The target was an Hsp20/alpha crystallin family protein from Euryarchaeota.

Target sequence: MIRRYYIITRDANHSFKENYWHINYCSCNNVEPLTEFNETKESLIATLDMPCVEKEKIEVTSEEKFIRVFAPTTKGFCFKRDINLPFSTYPEKVHATFKKGILVIEIPKKIKHFKVEIK

Starting antibody Fv (VH and VL, each numbered sequentially): VH: QVQLVQSGAEVKKPGASVKVSCKASGYTFTSYNINWMRQAPGQGLEWMGWIRVKYGTPTYADKFQGRVTFTLDTSISTAYMELSRLRSDDTAVYYCARDIFGGLRGLSYWGQGTLVTVSS VL: DVVMTQSPLSLPVTLGQPASISCRSSQSLLLLPNFYSLHWYLQKPGQSPQLLIYLVSNRASGVPDRFSGSGSGTDFTLKISRVEAEDVGVYYCMQSLEFPDTFGQGTKLEIK

The two are predicted to dock like this:
């Protein structure tokens, strides 16, 4: 799939200029992948079935209470899944692996318990 | 209650084809995938492949590539496995099993099995 | 293909005694930092296989707590703390990390 982008530019030396802009095709044809969630004591595990996706083109972004998955397919559409978390995570400790066309994400829960030493 | 009910036993001659059905109930058929395994008499389990029901896309083990076809009829929640150019060593019980993840978390629900006997 | 090797292939056990089954893979089954794609099934006589343990150590629904799994990397173990008559059958390990999914040869558990 070829995407066309248009950038609107102005030429200061000419009052007229060719204007062009980018249209992101994948934002119009997003498909939600088949998804299952499993909760452990320490984590939420999200598993997404994403056939026809190249591993290197998968984007997984994490915020403290939010995960976004985006992946263009070789079939002319994109997988997109937004996950609102019922708990806070450490975004930098979210792990993902892609095997057999399936994305598996481990989302650790912020469970802090420190034993305070009494001096 | 999740159920996978397979078609009945078959007796075939070498060179023929067989088509085994697997009818699903008790869940949304397009939300899960179907794996196919076989087990020769007195032998272990062998994975043949799976089909992604939502997308209609099969994946076959290399051993069966070119001889096996997985298909679906979503209107009746049924998956099919067809094995062609049968040989005597294709005599086995054939199983369908449901999962969502291509077996990454194990195969929780299995059909009752379909015996296919290939004899000359 | 990932080769799964079970030991022993035949396991006669006295009722009430423990049993242990080993499964080795030809490569690491690491899926996520703390998860391996290794599962155990029991096929009772005349029945379809049933899932016992998934991801090394998690018991499937309805599986008694006398069954436990452990292991990491390439070495995995299924243990039965006290064998009961209904435990008779063939036990299979299975890897599901890489296509094609592959099973061990099976371990036949019998009461002697």
């Amino acid at each position: 799939m070829i995407r066309r982008y248009y950038i609107i530019t102005r030429d200061a030396n000419h009052s007229f200029k060719e204007n062009y802009w980018h249209i992101n095709y994948c934002s119009c044809n997003n498909v939600e992948p088949l998804t299952e969630f499993n909760e452990t004591k320490e984590s939420l595990i999200a598993t997404l079935d994403m056939p026809c996706v190249e591993k290197e083109k998968i984007e997984v972004t994490s915020e403290e209470k939010f995960i976004r998955v985006f992946a263009p397919t070789t079939k002319g559409f994109c997988f997109k899944r937004d996950i609102n978390l019922p708990f806070s995570t450490y975004p930098e400790k979210v792990h993902a692996t892609f095997k057999k066309g399936i994305l598996v994400i481990e989302i650790p829960k912020k469970i802090k318990h420190f034993k305070v030493e009494i001096k | 209650q999740v159920q996978l009910v397979q078609s009945g036993a078959e007796v075939k001659k070498p060179g023929a084809s067989v088509k085994v059905s697997c009818k699903a109930s008790g869940y949304t058929f397009t939300s899960y995938n179907i794996n196919w395994m076989r087990q020769a008499p007195g032998q272990g389990l062998e994975w043949m492949g799976w089909i992604r029901v939502k997308y209609g896309t099969p994946t076959y083990a290399d051993k069966f590539q070119g001889r096996v076809t997985f298909t679906l009829d979503t209107s009746i929640s049924t998956a099919y496995m067809e094995l062609s150019r049968l040989r005597s060593d294709d005599t086995a019980v054939y199983y369908c099993a449901r999962d969502i993840f291509g077996g990454l978390r194990g195969l929780s629900y299995w059909g009752q099995g379909t015996l296919v006997t290939v004899s000359s | 293909d990932v080769v799964m090797t079970q030991s022993p292939l035949s396991l006669p056990v006295t009722l009430g005694q423990p049993a242990s089954i080993s499964c080795r893979s030809s490569q690491s089954l690491l899926l996520l930092p703390n998860f391996y794609s290794l599962h155990w099934y029991l096929q009772k006589p005349g029945q379809s296989p049933q899932l016992l343990i998934y991801l090394v150590s998690n018991r499937a629904s309805g599986v008694p707590d006398r069954f436990s799994g452990s292991g990491s990397g390439t070495d995995f173990t299924l243990k039965i703390s006290r064998v009961e008559a209904e435990d008779v059958g063939v036990y299979y390990c299975m890897q599901s990390l890489e296509f094609p999914d592959t099973f061990g040869q099976g371990t036949k558990l019998e009461i002697k």

Every structure and binding outcome described here was predicted by computation, and none was measured.

With VH G102W and VL P33N, F35K and S96F, predicted affinity fell far below that of the starting design, which remained the template. Originally, the backbones of VH Gly102 and VL Ser96 hydrogen-bonded to target Lys100, VL Pro33 lay against target His95, and VL Phe35 against target Ile45 and Glu106. The variant could not be placed reliably, so its contacts offered no explanation.

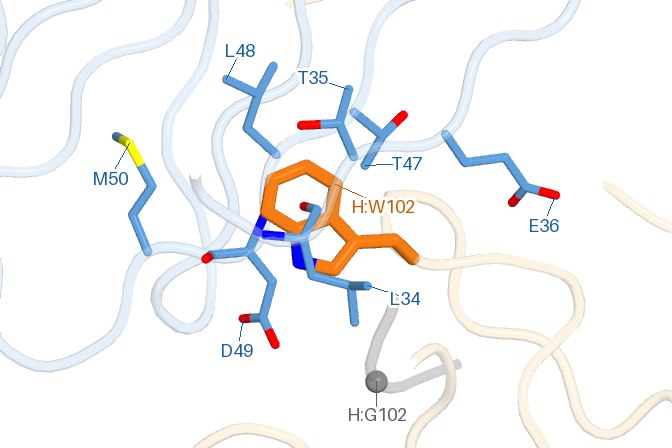
VH G102W overlaid on the template's pose, with the old side chain gray, the new one orange and target residues, including Glu36, Thr47 and Asp49, blue. Here and below, any dashes link polar atoms that lie close in one sampled model; the description keeps to bonds found in a majority of the models.

Variant VH N33F showed increased predicted affinity and became the template. VH Asn33 had only grazed target Asp49, whereas phenylalanine packed against target Asp49 and Ile102, and VH Trp50 gained contact with target Lys100. Covering the nonpolar isoleucine with a ring probably outweighed losses elsewhere, including a hydrogen bond from VH Lys54 to the target backbone.

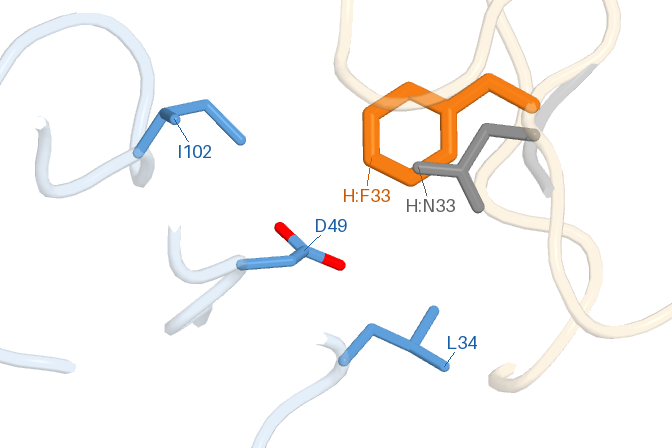
VH N33F with target Leu34, Asp49 and Ile102.

VH S31T and VL L32K, P33N and Y54F, when placed in the template, shifted predicted binding very unfavorably. VH Ser31 and VL Tyr54 had been marginal contacts, but VL Leu32 had rested on target strand residues including His95, Thr97 and Val104, with VL Pro33 alongside. Putting a charge on this patch may have been costly, although no dependable binding mode emerged to show it.

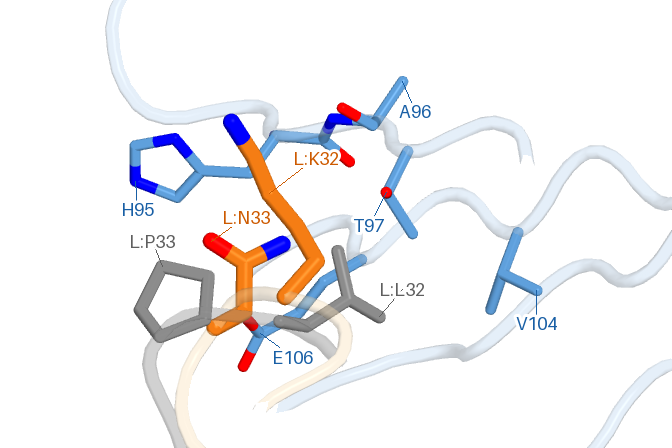
VL L32K and P33N overlaid on the template's pose, with target His95, Thr97, Val104 and Glu106.

With VH K54Y and T57I and VL L30Q, modelled affinity rose, and all three mutations entered the template. VH Ile57 reached target Pro51, giving a nonpolar contact where threonine had no stable partner. VH Tyr54 lay against target Leu34 as lysine had, and neighboring VH Tyr55 gained hydrogen bonds to the backbone of target Leu34 and Asp49. VL position 30 made no lasting contact either way, so the VH changes seemed the likelier cause, though none was tested alone.

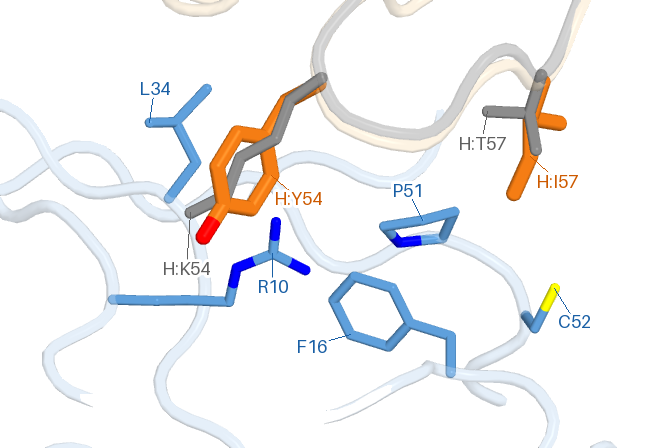
VH K54Y and T57I with target Leu34 and Pro51, the previous binder overlaid on the new pose.

The variant carrying VH S31V and G103Q and VL E98W and F99W had lower computed affinity than the template. VH Val31 gained packing with target Ile8 and Leu34, and VL Trp99 still met target Lys100. However, VL Trp98 replaced a salt bridge to target Lys99 with packing alone, and VH Gln103 lost the glycine's backbone hydrogen bond to target Lys100. These polar losses plausibly outweighed the added packing.

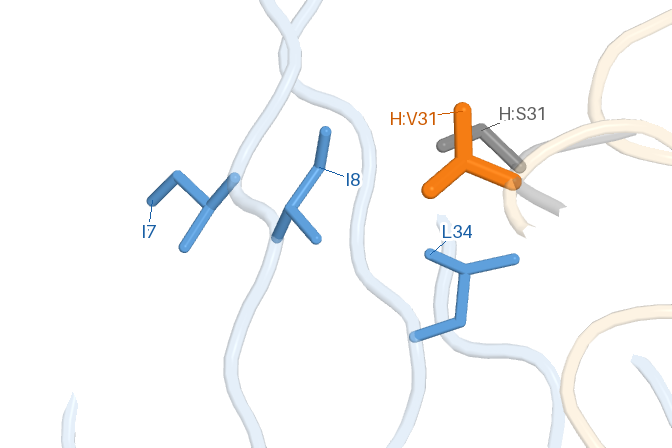
VH S31V with target Ile7, Ile8 and Leu34.

Placed in the template, VH F33H and L104E and VL L31S and F99S greatly weakened predicted binding. VH His33 hydrogen-bonded to target Asp49 but no longer covered target Ile102, and VH Glu104 lost the leucine's contacts with target Lys100 and Ile102. Both VL serines kept their predecessors' partners, which pointed to the uncovered isoleucine as a likely cost.

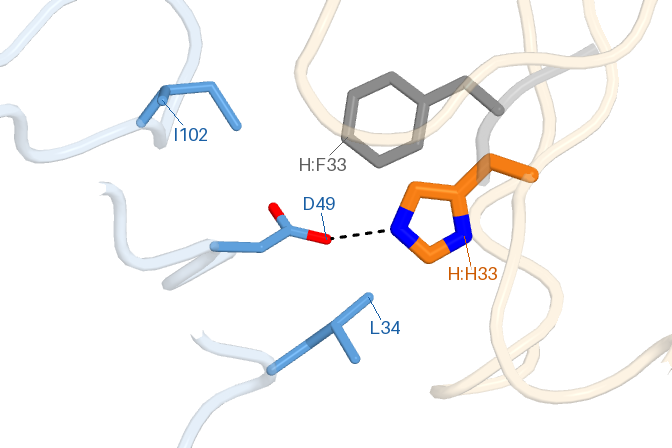
VH F33H with target Leu34, Asp49 and Ile102.

With VL P33L, predicted affinity stayed about where it was, and the template kept proline. Both side chains lay against target His95, and the larger one found no additional partner.

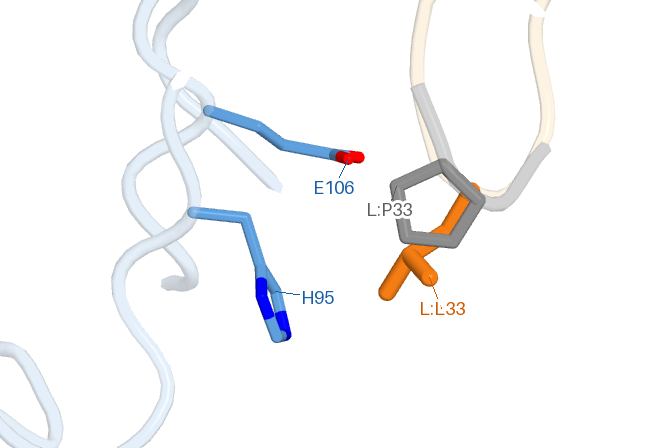
VL P33L with target His95 and Glu106.

Variant VH G56N roughly matched the template in computed affinity and was not carried forward. Neither glycine nor asparagine engaged the target consistently, which probably explained the indifference.

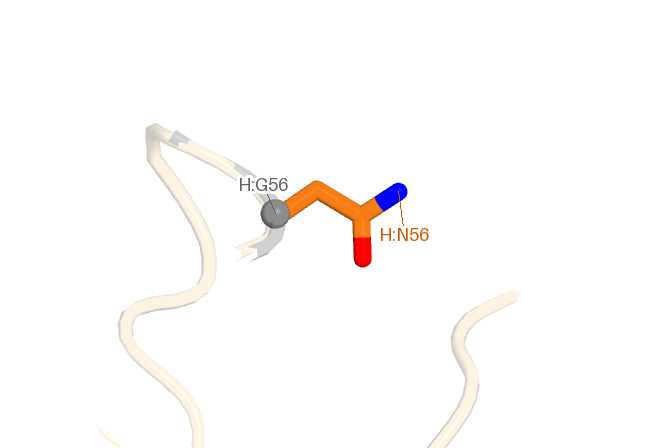
VH G56N, with no target residue near enough to be drawn.

VH Y54F and VL Q30L and L31F, when placed in the template, left predicted binding essentially unchanged and were not retained. VH Phe54 still met target Leu34, suggesting that the tyrosine hydroxyl was dispensable, and VL Leu30 found no steady partner. VL Phe31 exchanged a backbone hydrogen bond to target Thr97 for packing, while VH Leu104 lost contact with target Lys100 and Ile102. Gains and losses may have cancelled.

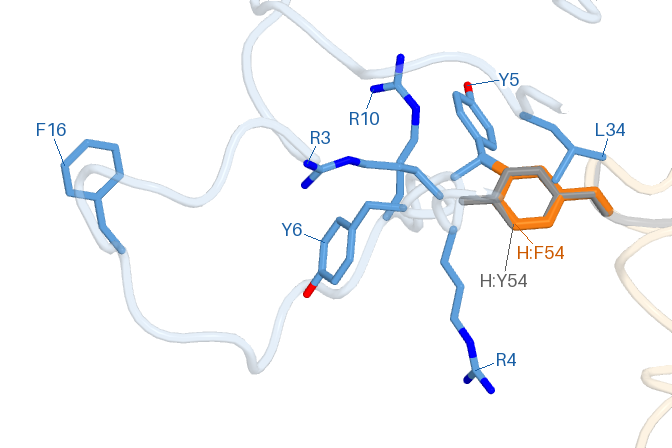
VH Y54F with target residues including Tyr6, Phe16 and Leu34.

With VH F33Q, R52N, Y54A and Y55F, modelled affinity fell sharply. VH Gln33 and Asn52 both hydrogen-bonded to target Asp49, but the phenylalanine's packing was gone, as were the arginine's salt bridge to that aspartate and its bond to the target Lys100 backbone. VH Ala54 no longer reached target Leu34. VH Phe55 sat among target Tyr6, Pro51, Phe77 and Phe79 but, lacking a hydroxyl, lost the tyrosine's bonds to the target backbone. Neutral amides and aromatic packing apparently could not replace this network.

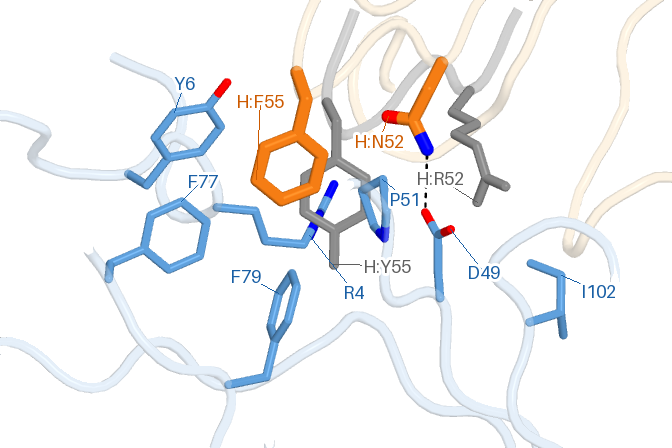
VH Y55F and R52N with target Tyr6, Asp49, Pro51, Phe77 and Phe79.

The variant combining VH R52N, F101R and R105L had far lower predicted affinity than the template. VH Asn52 again reduced the salt bridge with target Asp49 to a hydrogen bond, and VH Tyr55 lost its bonds to the target backbone. VH Arg101 traded the phenylalanine's broad packing for a salt bridge and contact with target Glu36 alone, while VH Leu105 gave up a hydrogen bond to target Thr47. R52N, shared with the preceding variant, was a plausible but unproven cause.

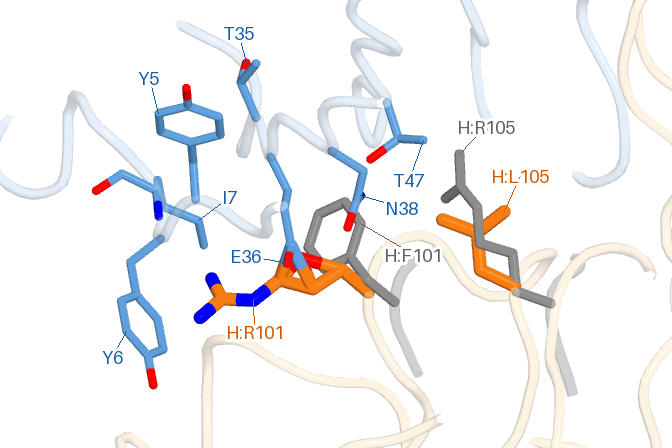
VH F101R and R105L with target Glu36, Asn38 and Thr47.

Introduced into the template, VH S31N, Y54H and R105W left computed binding about where it was and were not adopted. VH Asn31 only brushed target Leu34, as serine had, and VH His54 preserved the ring contact with that residue. VH Trp105 swapped the hydrogen bond to target Thr47 for packing against target Ile45, suggesting that the arginine was not essential.

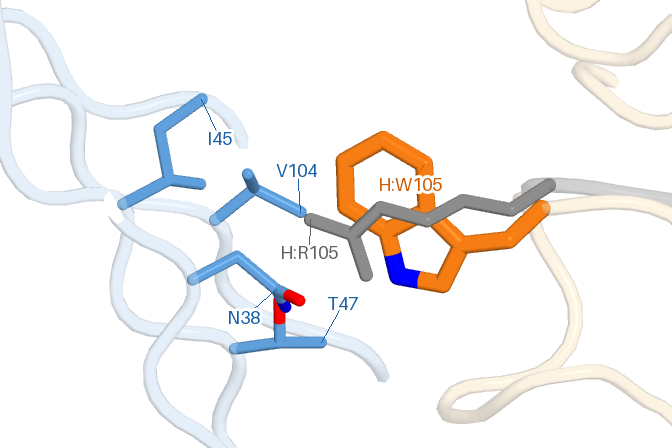
VH R105W with target Asn38, Ile45, Thr47 and Val104.

With VL L32F, predicted affinity fell, and the template kept leucine. The ring retained contact with target His95, Val104 and Glu106 and added target Ala96, Thr97 and Ile105, but VH Gly103 and Leu104 lost their hold on target Lys100. The extra bulk may have altered how the Fv was seated, so that wider local contact gave a poorer overall fit.

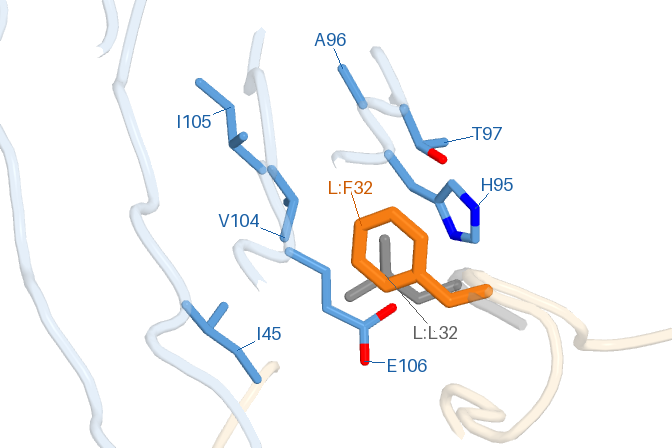
VL L32F with target His95, Thr97, Val104 and Glu106.

Variant VL L97E showed decreased modelled affinity relative to the template. Glutamate kept the leucine's packing against target Lys99 and added a salt bridge, but VH Gly103 and Leu104 disengaged from target Lys100, and VH Arg105 from target Thr47. The new ion pair perhaps failed to repay these losses and the cost of stripping water from a carboxylate.

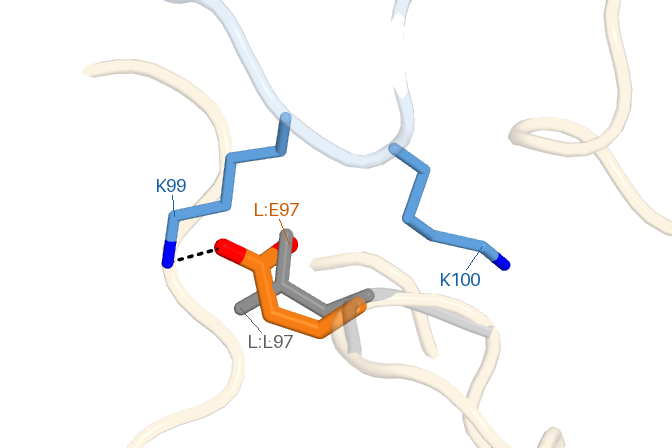
VL L97E with target Lys99 and Lys100.

VH S31N, F101G and R105S and VL F99Y, when placed in the template, shifted predicted binding favorably and were kept. VH Asn31 now lay against target Ile8, and VL Tyr99 maintained the ring contact with target Lys100. VH Gly101 surrendered packing against target Leu34, Thr35, Glu36 and Thr47, and VH Ser105 had no stable partner. Meanwhile, the VH Gly102 backbone gained a hydrogen bond to target Glu36, and VL Leu31 reached target Val104. Smaller side chains may have let CDR-H3 settle more comfortably, but no single mutation could be credited.

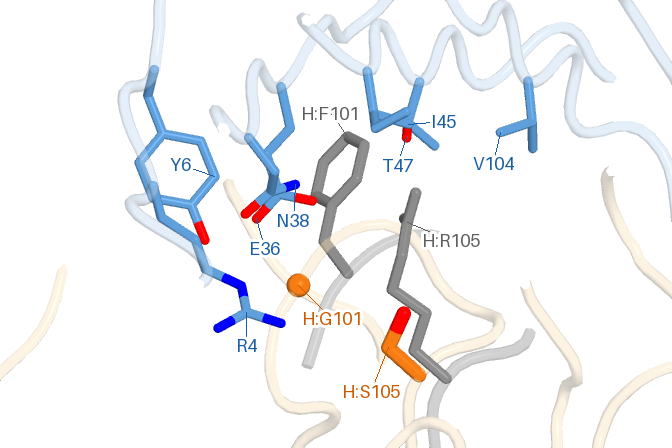
VH F101G and R105S with target Arg4, Tyr6, Glu36, Asn38 and Thr47.

This variant was the best overall, with a confidently modelled interface and far better predicted binding than the starting design. It carried VH S31N, N33F, K54Y, T57I, F101G and R105S, and VL L30Q and F99Y.

Final sequence: VH: QVQLVQSGAEVKKPGASVKVSCKASGYTFTNYFINWMRQAPGQGLEWMGWIRVYYGIPTYADKFQGRVTFTLDTSISTAYMELSRLRSDDTAVYYCARDIGGGLSGLSYWGQGTLVTVSS VL: DVVMTQSPLSLPVTLGQPASISCRSSQSLQLLPNFYSLHWYLQKPGQSPQLLIYLVSNRASGVPDRFSGSGSGTDFTLKISRVEAEDVGVYYCMQSLEYPDTFGQGTKLEIK

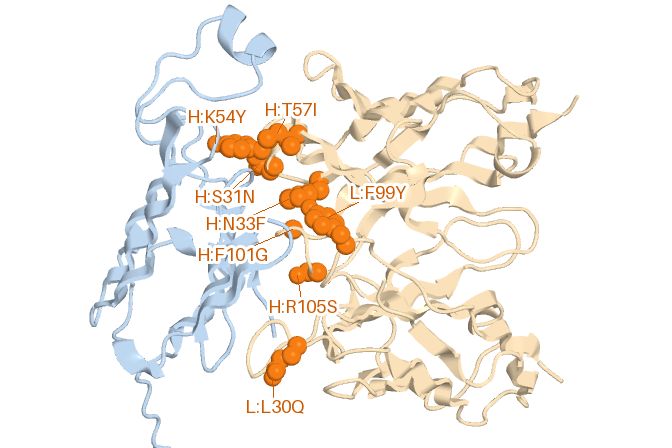
The final complex, with the target pale blue, the binder pale orange and side chains that differ from the start as orange spheres.

Overall, the predictions favored a polar anchor surrounded by nonpolar packing: VH Arg52 paired with target Asp49, VH Tyr55 bonded to the target backbone, and VH Phe33, the only individually demonstrated gain, covered target Ile102 together with VH Trp50 and Leu104. A ring at VH position 54 suited target Leu34, and VH Ile57 suited target Pro51. Target Lys99 and Lys100 were best met by acidic VL Glu98 and Asp101, flanked by VL Leu97 and an aromatic residue at VL position 99. The strands around target Val104 favored moderately sized hydrophobic residues such as VL Leu32, and small residues at VH positions 101 and 105 did well in combination. The predictions argued against phenylalanine at VL position 32 and glutamate at VL position 97 and, less directly, against polar residues at VH position 33 or the loss of VH Arg52, the VH Tyr55 hydroxyl or VL Glu98.